Researcher: The binder covers a helical surface of the head-to-tail connector complex protein, where alanine, leucine and methionine side chains are bordered by charged ones.

The target sequence is MRITWVIEDHGSDEATAETADGAAEALAAGVRQAYRDYDTATVAHVMLNVVAPLRMQLVTDGRFEVERGRTWEARIGGIFVTLSPN

The starting 67-residue minibinder is MSRSGRSRRREEERRRILAAVVASFLKQVRIFEANLAKYRGKGLSDEDLARVLRFIIDVHADVARGA

Predicted structure:
Amino acid sequence: MRITWVIEDHGSDEATAETADGAAEALAAGVRQAYRDYDTATVAHVMLNVVAPLRMQLVTDGRFEVERGRTWEARIGGIFVTLSPN
Amino acid sequence: MSRSGRSRRREEERRRILAAVVASFLKQVRIFEANLAKYRGKGLSDEDLARVLRFIIDVHADVARGA
């Protein structure tokens, strides 16, 4: 499966993963990389209030849709995520 | 700016982040609990649900460790 994320005012990136769990890890790593120059409190806020809920949806609703050959997407805060079968 | 003042400010920031981790964790567990019937209806097994619960724990532990 393929995951794409768009971070408002930062840009976009993508990764491939074998599982929704792997896609969620790729998202977390990508967002940490995009916010690498921010202070610890800002990074923690984004990781807790934006990325963690997105990762939760990825491993539940996202996994369900992609296993059935459908694309899934979600937006929380300034981050837009797409999960696709391949 | 004194060395003890900087150290105390960092300690206060760490405490704020850890409090935010606890609040986020409890919120996510409540969301997970509220959606259990939906997840089972989508075909998630008990093993799948246990894996999602561990995932919630691991995500929050990782943020707490970086504080």
């Amino acid at each position: 499966m393929r995951i794409t994320w768009v971070i408002e005012d930062h840009g976009s990136d993508e990764a491939t993963a074998e599982t929704a769990d792997g896609a969620a890890e790729a998202l977390a790593a990508g967002v940490r990389q995009a916010y690498r120059d921010y202070d610890t409190a800002t990074v923690a806020h984004v990781m807790l209030n934006v990325v963690a809920p997105l990762r939760m949806q990825l491993v539940t609703d996202g996994r369900f849709e992609v296993e059935r050959g459908r694309t899934w997407e979600a937006r929380i805060g300034g981050i837009f995520v797409t999960l696709s079968p391949n | 700016m004194s060395r003890s003042g900087r150290s105390r400010r960092r300690e206060e920031e760490r405490r704020r982040i850890l409090a935010a981790v606890v609040a986020s964790f409890l919120k996510q567990v409540r969301i997970f609990e509220a959606n259990l019937a939906k997840y089972r209806g989508k075909g998630l097994s008990d093993e799948d649900l246990a894996r999602v619960l561990r995932f919630i724990i691991d995500v929050h532990a990782d943020v707490a460790r970086g504080a």

How do they meet?

Modeller: All structures and binding outcomes here are computed, not measured. Two binder helices cover target A44, L48, M56 and V59, while binder K38 and K42 form salt bridges with target D61, and binder D48 with target R63. Each variant is compared with the reference, the best design so far.

Researcher: What does D48K do in the binder's second helix?

Modeller: Predicted binding is weaker. The salt bridge to target R63 disappears, and lysine only grazes target E67. An acid probably suits the neighbouring arginine better.

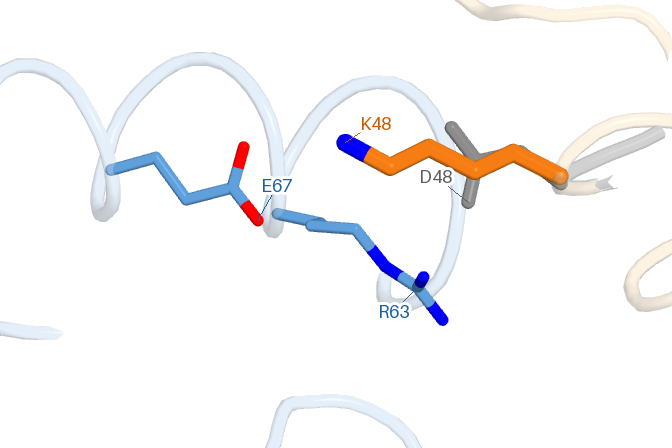
D48K near target R63 and E67, with the old side chain gray, the new one orange and target residues blue. In every panel, a dashed line is a polar contact in that particular model; the text goes by what most predictions agree on, which may be fewer bonds.

Researcher: And K38L, in the first helix?

Modeller: It is predicted to be deleterious. Leucine cannot replace the salt bridge to target D61 and finds no lasting partner, suggesting that the charge pair matters. Binder Y39 also leaves target M56.

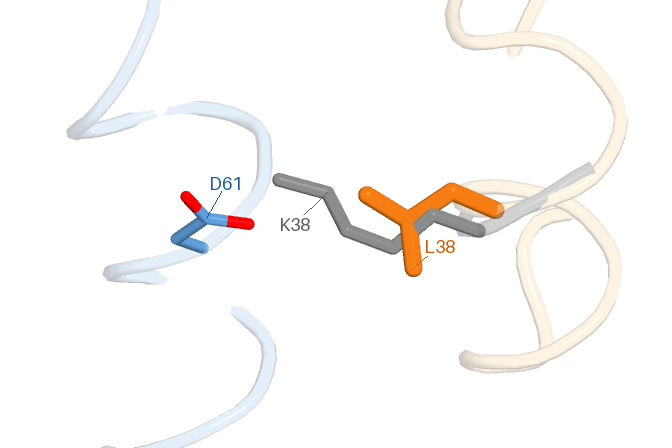
K38L with target D61.

Researcher: What about E13W, I17M and V52T together?

Modeller: Predicted binding is much weaker. Tryptophan removes a like-charge pairing with target D39, but methionine keeps only target A44 of isoleucine's partners. Polar threonine scarcely reaches target M56, V59 and T60, where valine packed. No single edit can be blamed.

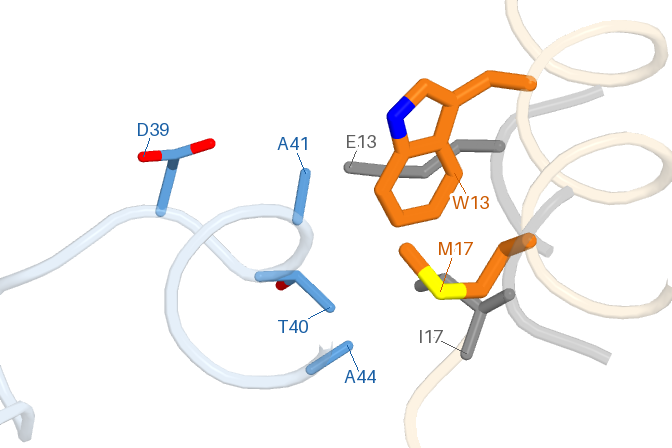
I17M and E13W near target D39, T40, A41 and A44.

Researcher: How does L44Y fare in the binder's loop?

Modeller: It is predicted to bind better and becomes the reference. Leucine only brushed target T60, whereas tyrosine hydrogen-bonds to that residue's backbone and rests against target T60 and F64. A ring bearing a hydroxyl seems to suit this edge, even though several contacts with target M56 are lost.

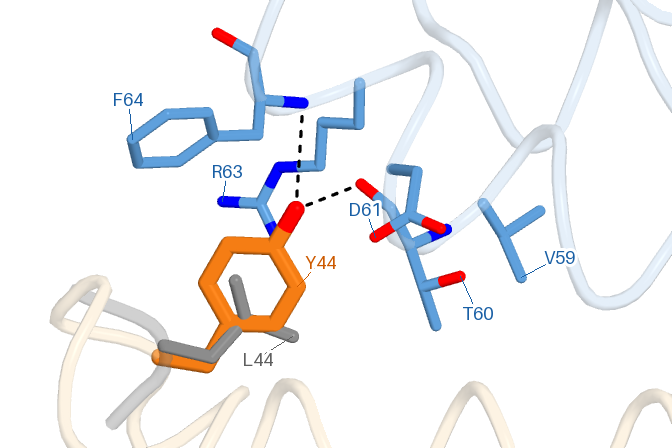
L44Y among target V59, T60, D61, R63 and F64.

Researcher: With that tyrosine in place, what does F55W do?

Modeller: It scores far below the reference. Tryptophan keeps target R55 and V59 and adds M56, but gives up target D21 and E25. Binder Q28, I31 and V52 lose contacts too, so the larger ring may disturb the surrounding fit.

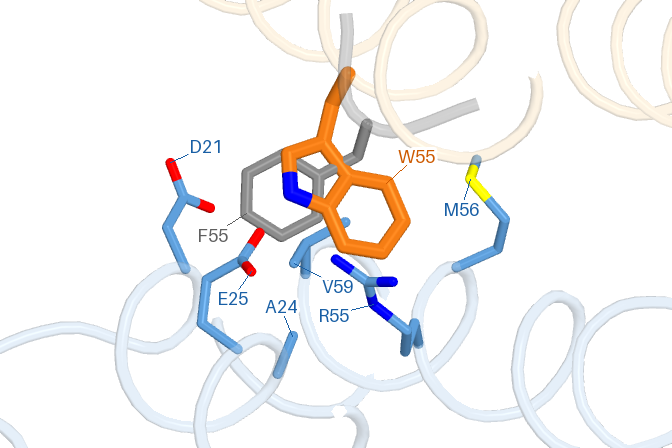
F55W with target D21, A24, E25, R55, M56 and V59.

Researcher: And V21Y, in the first helix?

Modeller: It is predicted to bind much worse. Both side chains lie against target L48, but binder I31 and F32 now lose target M56. The bulkier tyrosine may shift how the helix sits.

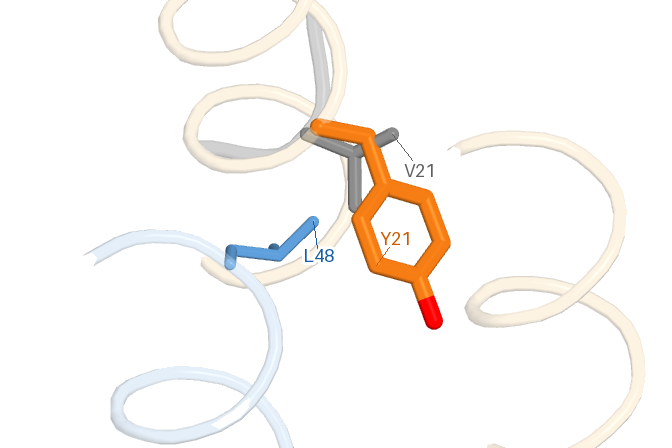
V21Y beside target L48.

Researcher: What happens with Q28V?

Modeller: The edit is predicted to be strongly deleterious. Glutamine rested on target A52, while valine only skims target M56. A short, branched side chain probably cannot span the gap from the first helix.

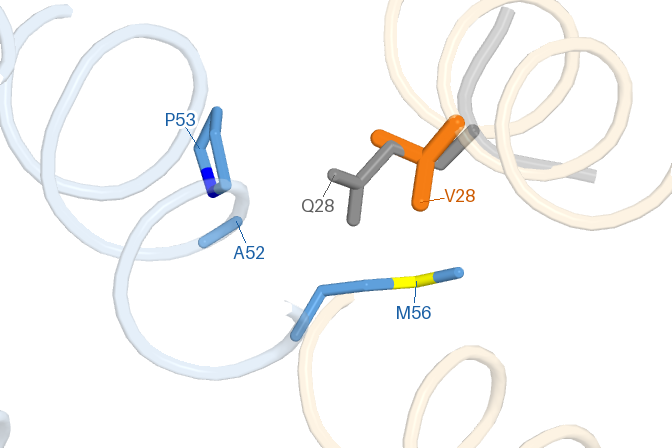
Q28V near target A52, P53 and M56.

Researcher: How about K42R?

Modeller: It is predicted to be neutral, so lysine stays. Arginine preserves both the salt bridge to target D61 and the packing against target F64, as another long, positive side chain might.

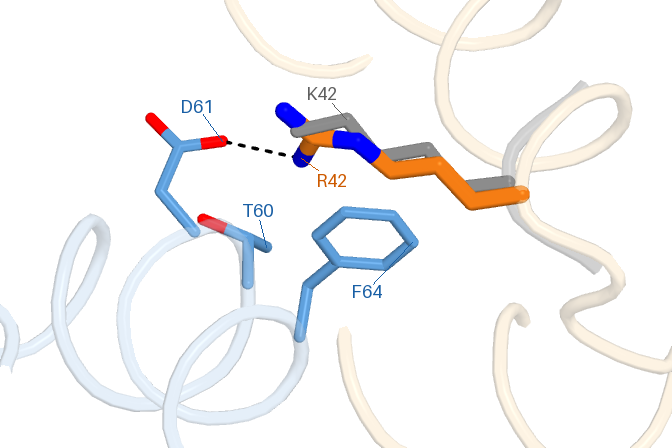
K42R with target T60, D61 and F64.

Researcher: What comes of combining D48M, D62G and V63L in the second helix?

Modeller: This variant scores below the reference. Salt bridges to target R63 and R32 vanish, although methionine still lies against R63. Leucine keeps target L48 but loses A44 and M47. Any of these losses could contribute, as could glycine's tendency to loosen helices.

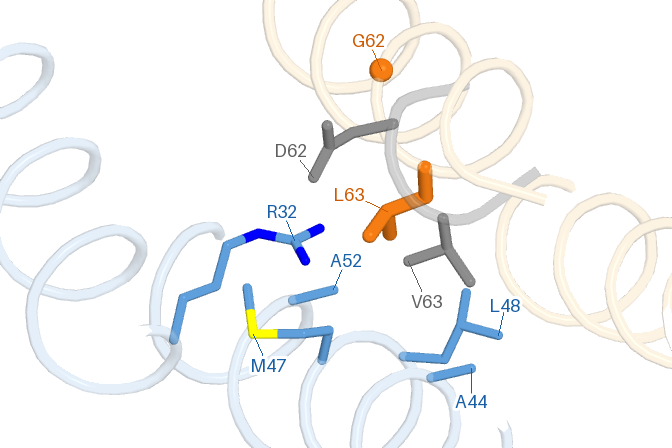
V63L and D62G near target R32, A44, M47 and L48.

Researcher: And Q28N?

Modeller: Predicted binding is weaker. Asparagine retains the amide but is a carbon shorter, and like valine it loses target A52 and hardly meets target M56. Together, these variants suggest that glutamine's reach matters.

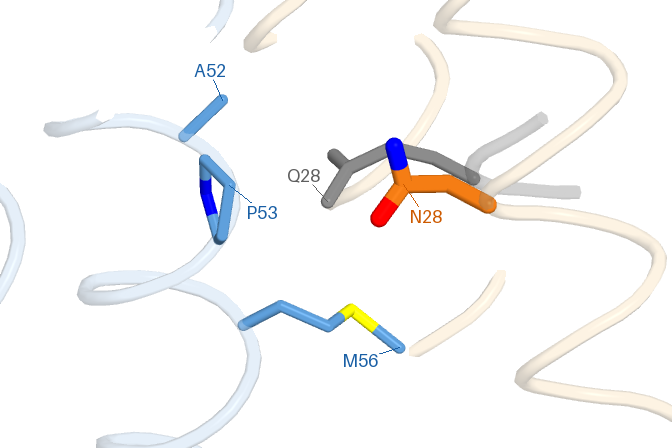
Q28N near target A52, P53 and M56.

Researcher: What does F32P do?

Modeller: It is predicted to bind far worse. The ring's contact with target M56 is gone, proline makes no stable replacement, and the binder sits differently. Lacking a backbone amide hydrogen, proline probably disrupts the first helix.

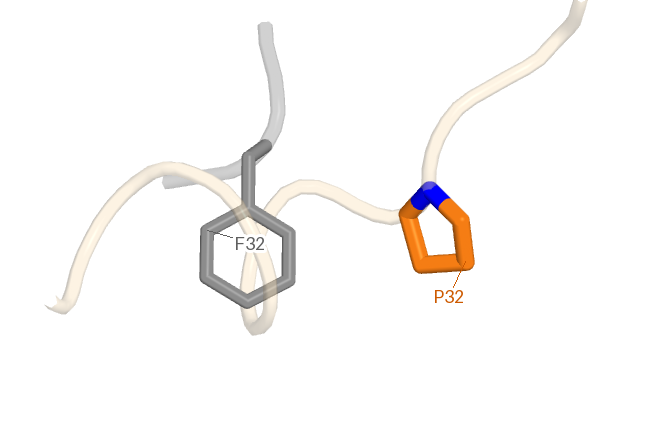
F32P, with the old binder laid onto the new pose and no target residue close enough to draw.

Researcher: How do V21F, Y39L and Y44L fare together?

Modeller: They score far below the reference. The old side chains engaged target L48, T60 and F64, including the loop's hydrogen bond. The variant cannot be placed reliably on the target, so there are no new contacts to explain the result.

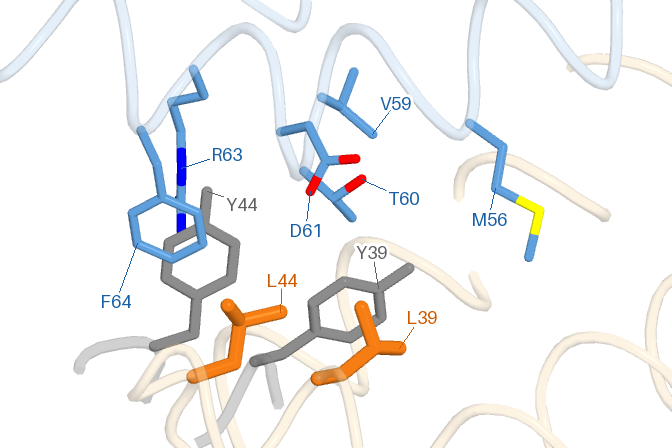
Y44L and Y39L with target M56, T60 and F64.

Researcher: What about F55S?

Modeller: Predicted binding is about the same, and the edit is not kept. Phenylalanine touched target D21, A24, E25, R55 and V59, whereas serine merely brushes the last two. Despite its many neighbours, the ring apparently contributes little overall.

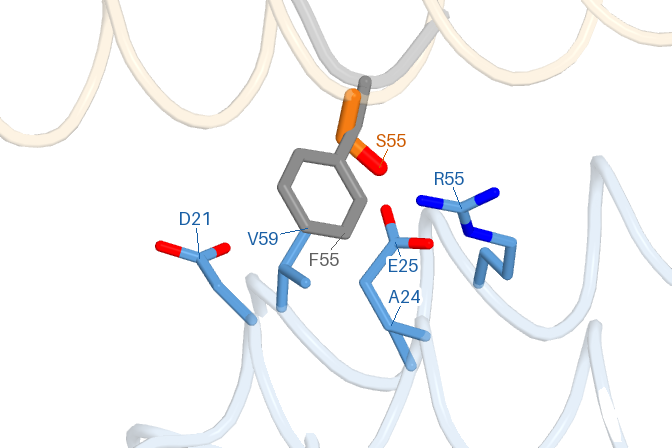
F55S with target D21, A24, E25, R55 and V59.

Researcher: And V59F, a turn further along that helix?

Modeller: It is predicted to be beneficial and is carried forward. Valine reached only target A52, while phenylalanine spreads across target M47, V51, A52 and R55. The ring likely fills a largely nonpolar patch that valine left open. Binder S24 also gains a hydrogen bond to the backbone of target L48.

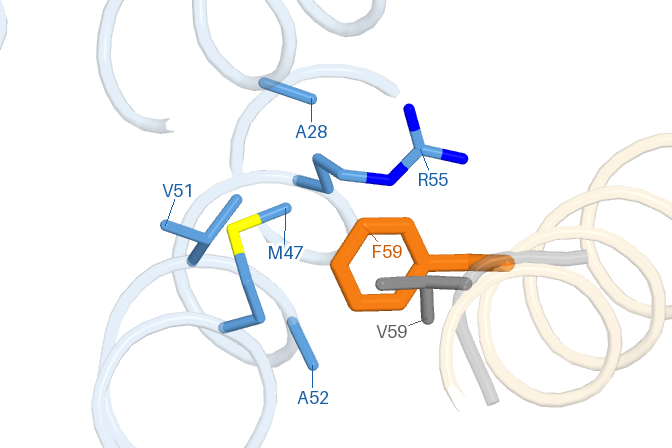
V59F among target A28, M47, V51, A52 and R55.

Researcher: What does K42R do on this new reference?

Modeller: It is again predicted to be neutral and is left out. Contacts with target D61 and F64 persist. Binder Y44 gains a hydrogen bond to the backbone of target F64, without evident benefit.

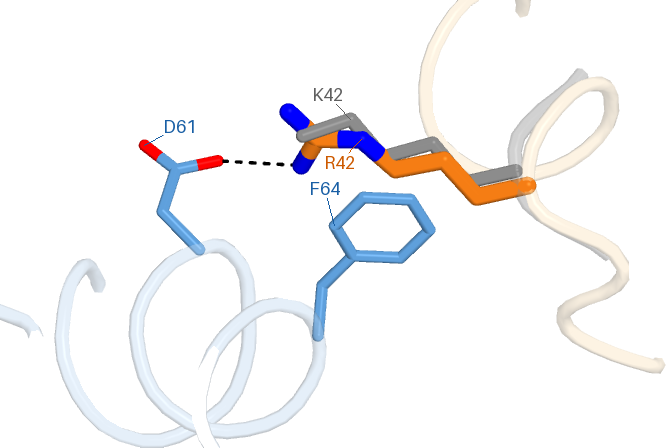
K42R beside target D61 and F64.

Researcher: What about L36E, K42Y and F55G together?

Modeller: Predicted binding is stronger, and all three enter the reference. Tyrosine trades the salt bridge with target D61 for a hydrogen bond, lies against target D61 and F64, and adds a backbone hydrogen bond to target R68. Glycine gives up nearly all the old ring's packing, and binder position 36 has no lasting target contact either way. The tyrosine is a plausible source of the gain, but no variant isolates it.

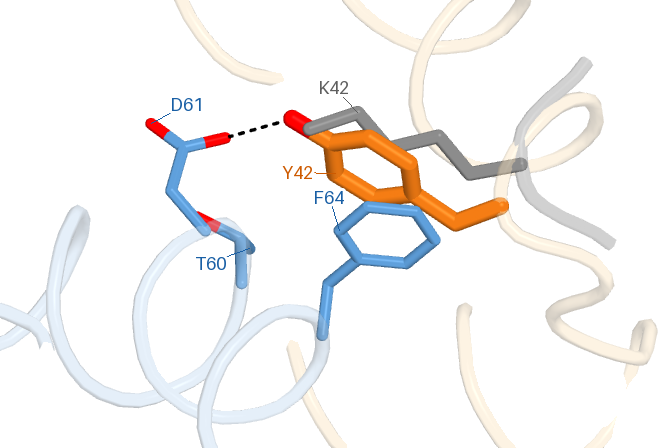
K42Y with target T60, D61 and F64.

Researcher: How does R51S fare in the second helix?

Modeller: It scores level with the reference and is not adopted. Serine removes a positive charge near target R63 but loses most of the packing on target D21. These effects may cancel.

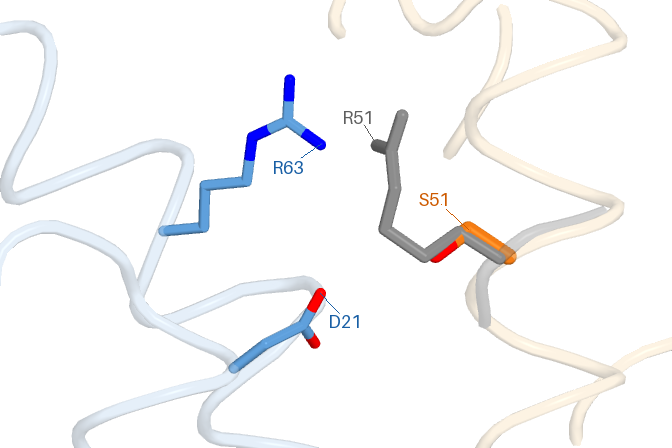
R51S near target D21 and R63.

Researcher: And A20N, in the first helix?

Modeller: Predicted binding is essentially unchanged, so alanine remains. Both side chains only graze target L48, suggesting a peripheral position.

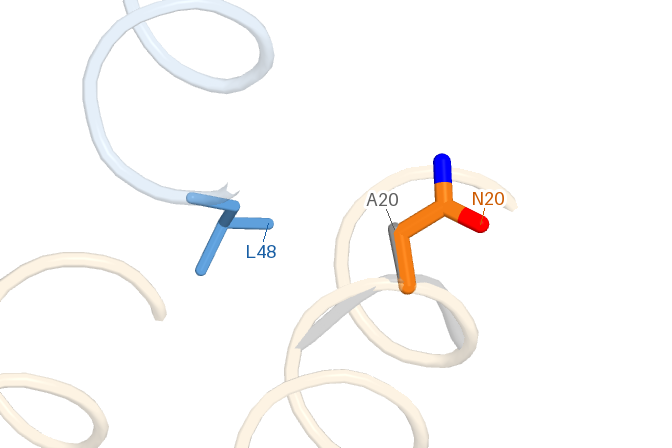
A20N beside target L48.

Researcher: What do E12R, E13T and E33R do together?

Modeller: The combination is predicted to be neutral, and the reference stands. Binder positions 12 and 33 have no consistent target partner before or after. Threonine loses glutamate's hydrogen bond to the backbone of target A41, and packing around target M56 rearranges, with no clear net cost.

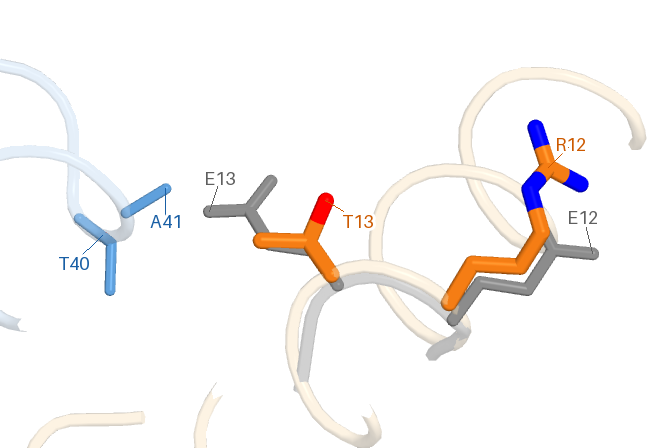
E13T and E12R near target T40 and A41.

Researcher: Which design is best overall?

Modeller: The one carrying L36E, K42Y, L44Y, F55G and V59F. It is predicted to bind far better than the start, with a confidently modelled interface.

Its sequence is MSRSGRSRRREEERRRILAAVVASFLKQVRIFEANEAKYRGYGYSDEDLARVLRGIIDFHADVARGA

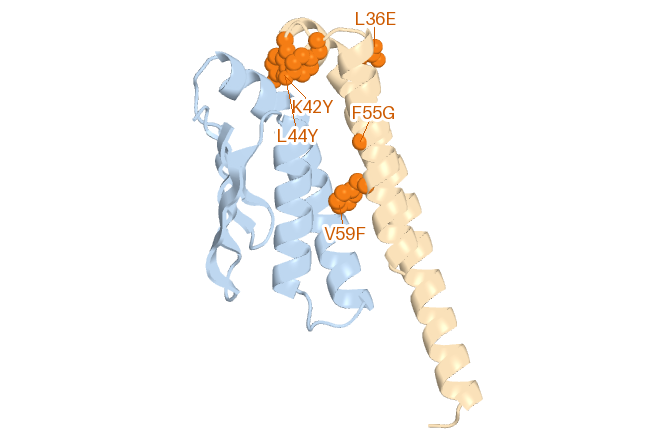
The whole final complex, with the target pale blue, the binder pale orange and side chains that differ from the start as orange spheres.

Researcher: What does this target want from a binder?

Modeller: The predictions favor aromatic rings at particular sites: phenylalanine at binder position 59 against target M47, V51, A52 and R55, and tyrosine at binder position 44 to pack and hydrogen-bond around target T60 and F64. Tyrosine at 42 fits nearby, though its support comes from a combined variant. They also favor keeping binder K38 and D48 opposite target D61 and R63, the long Q28 against target A52, compact V21 on target L48, and hydrophobic cover such as F32 over target M56.

Binder position 55 can be small, and positions 12, 13, 20, 33 and 51 tolerate some polar replacements. The predictions argue against tryptophan at 55, tyrosine at 21, shorter side chains at 28, proline at 32, and breaking the charge pairs made by 38 and 48.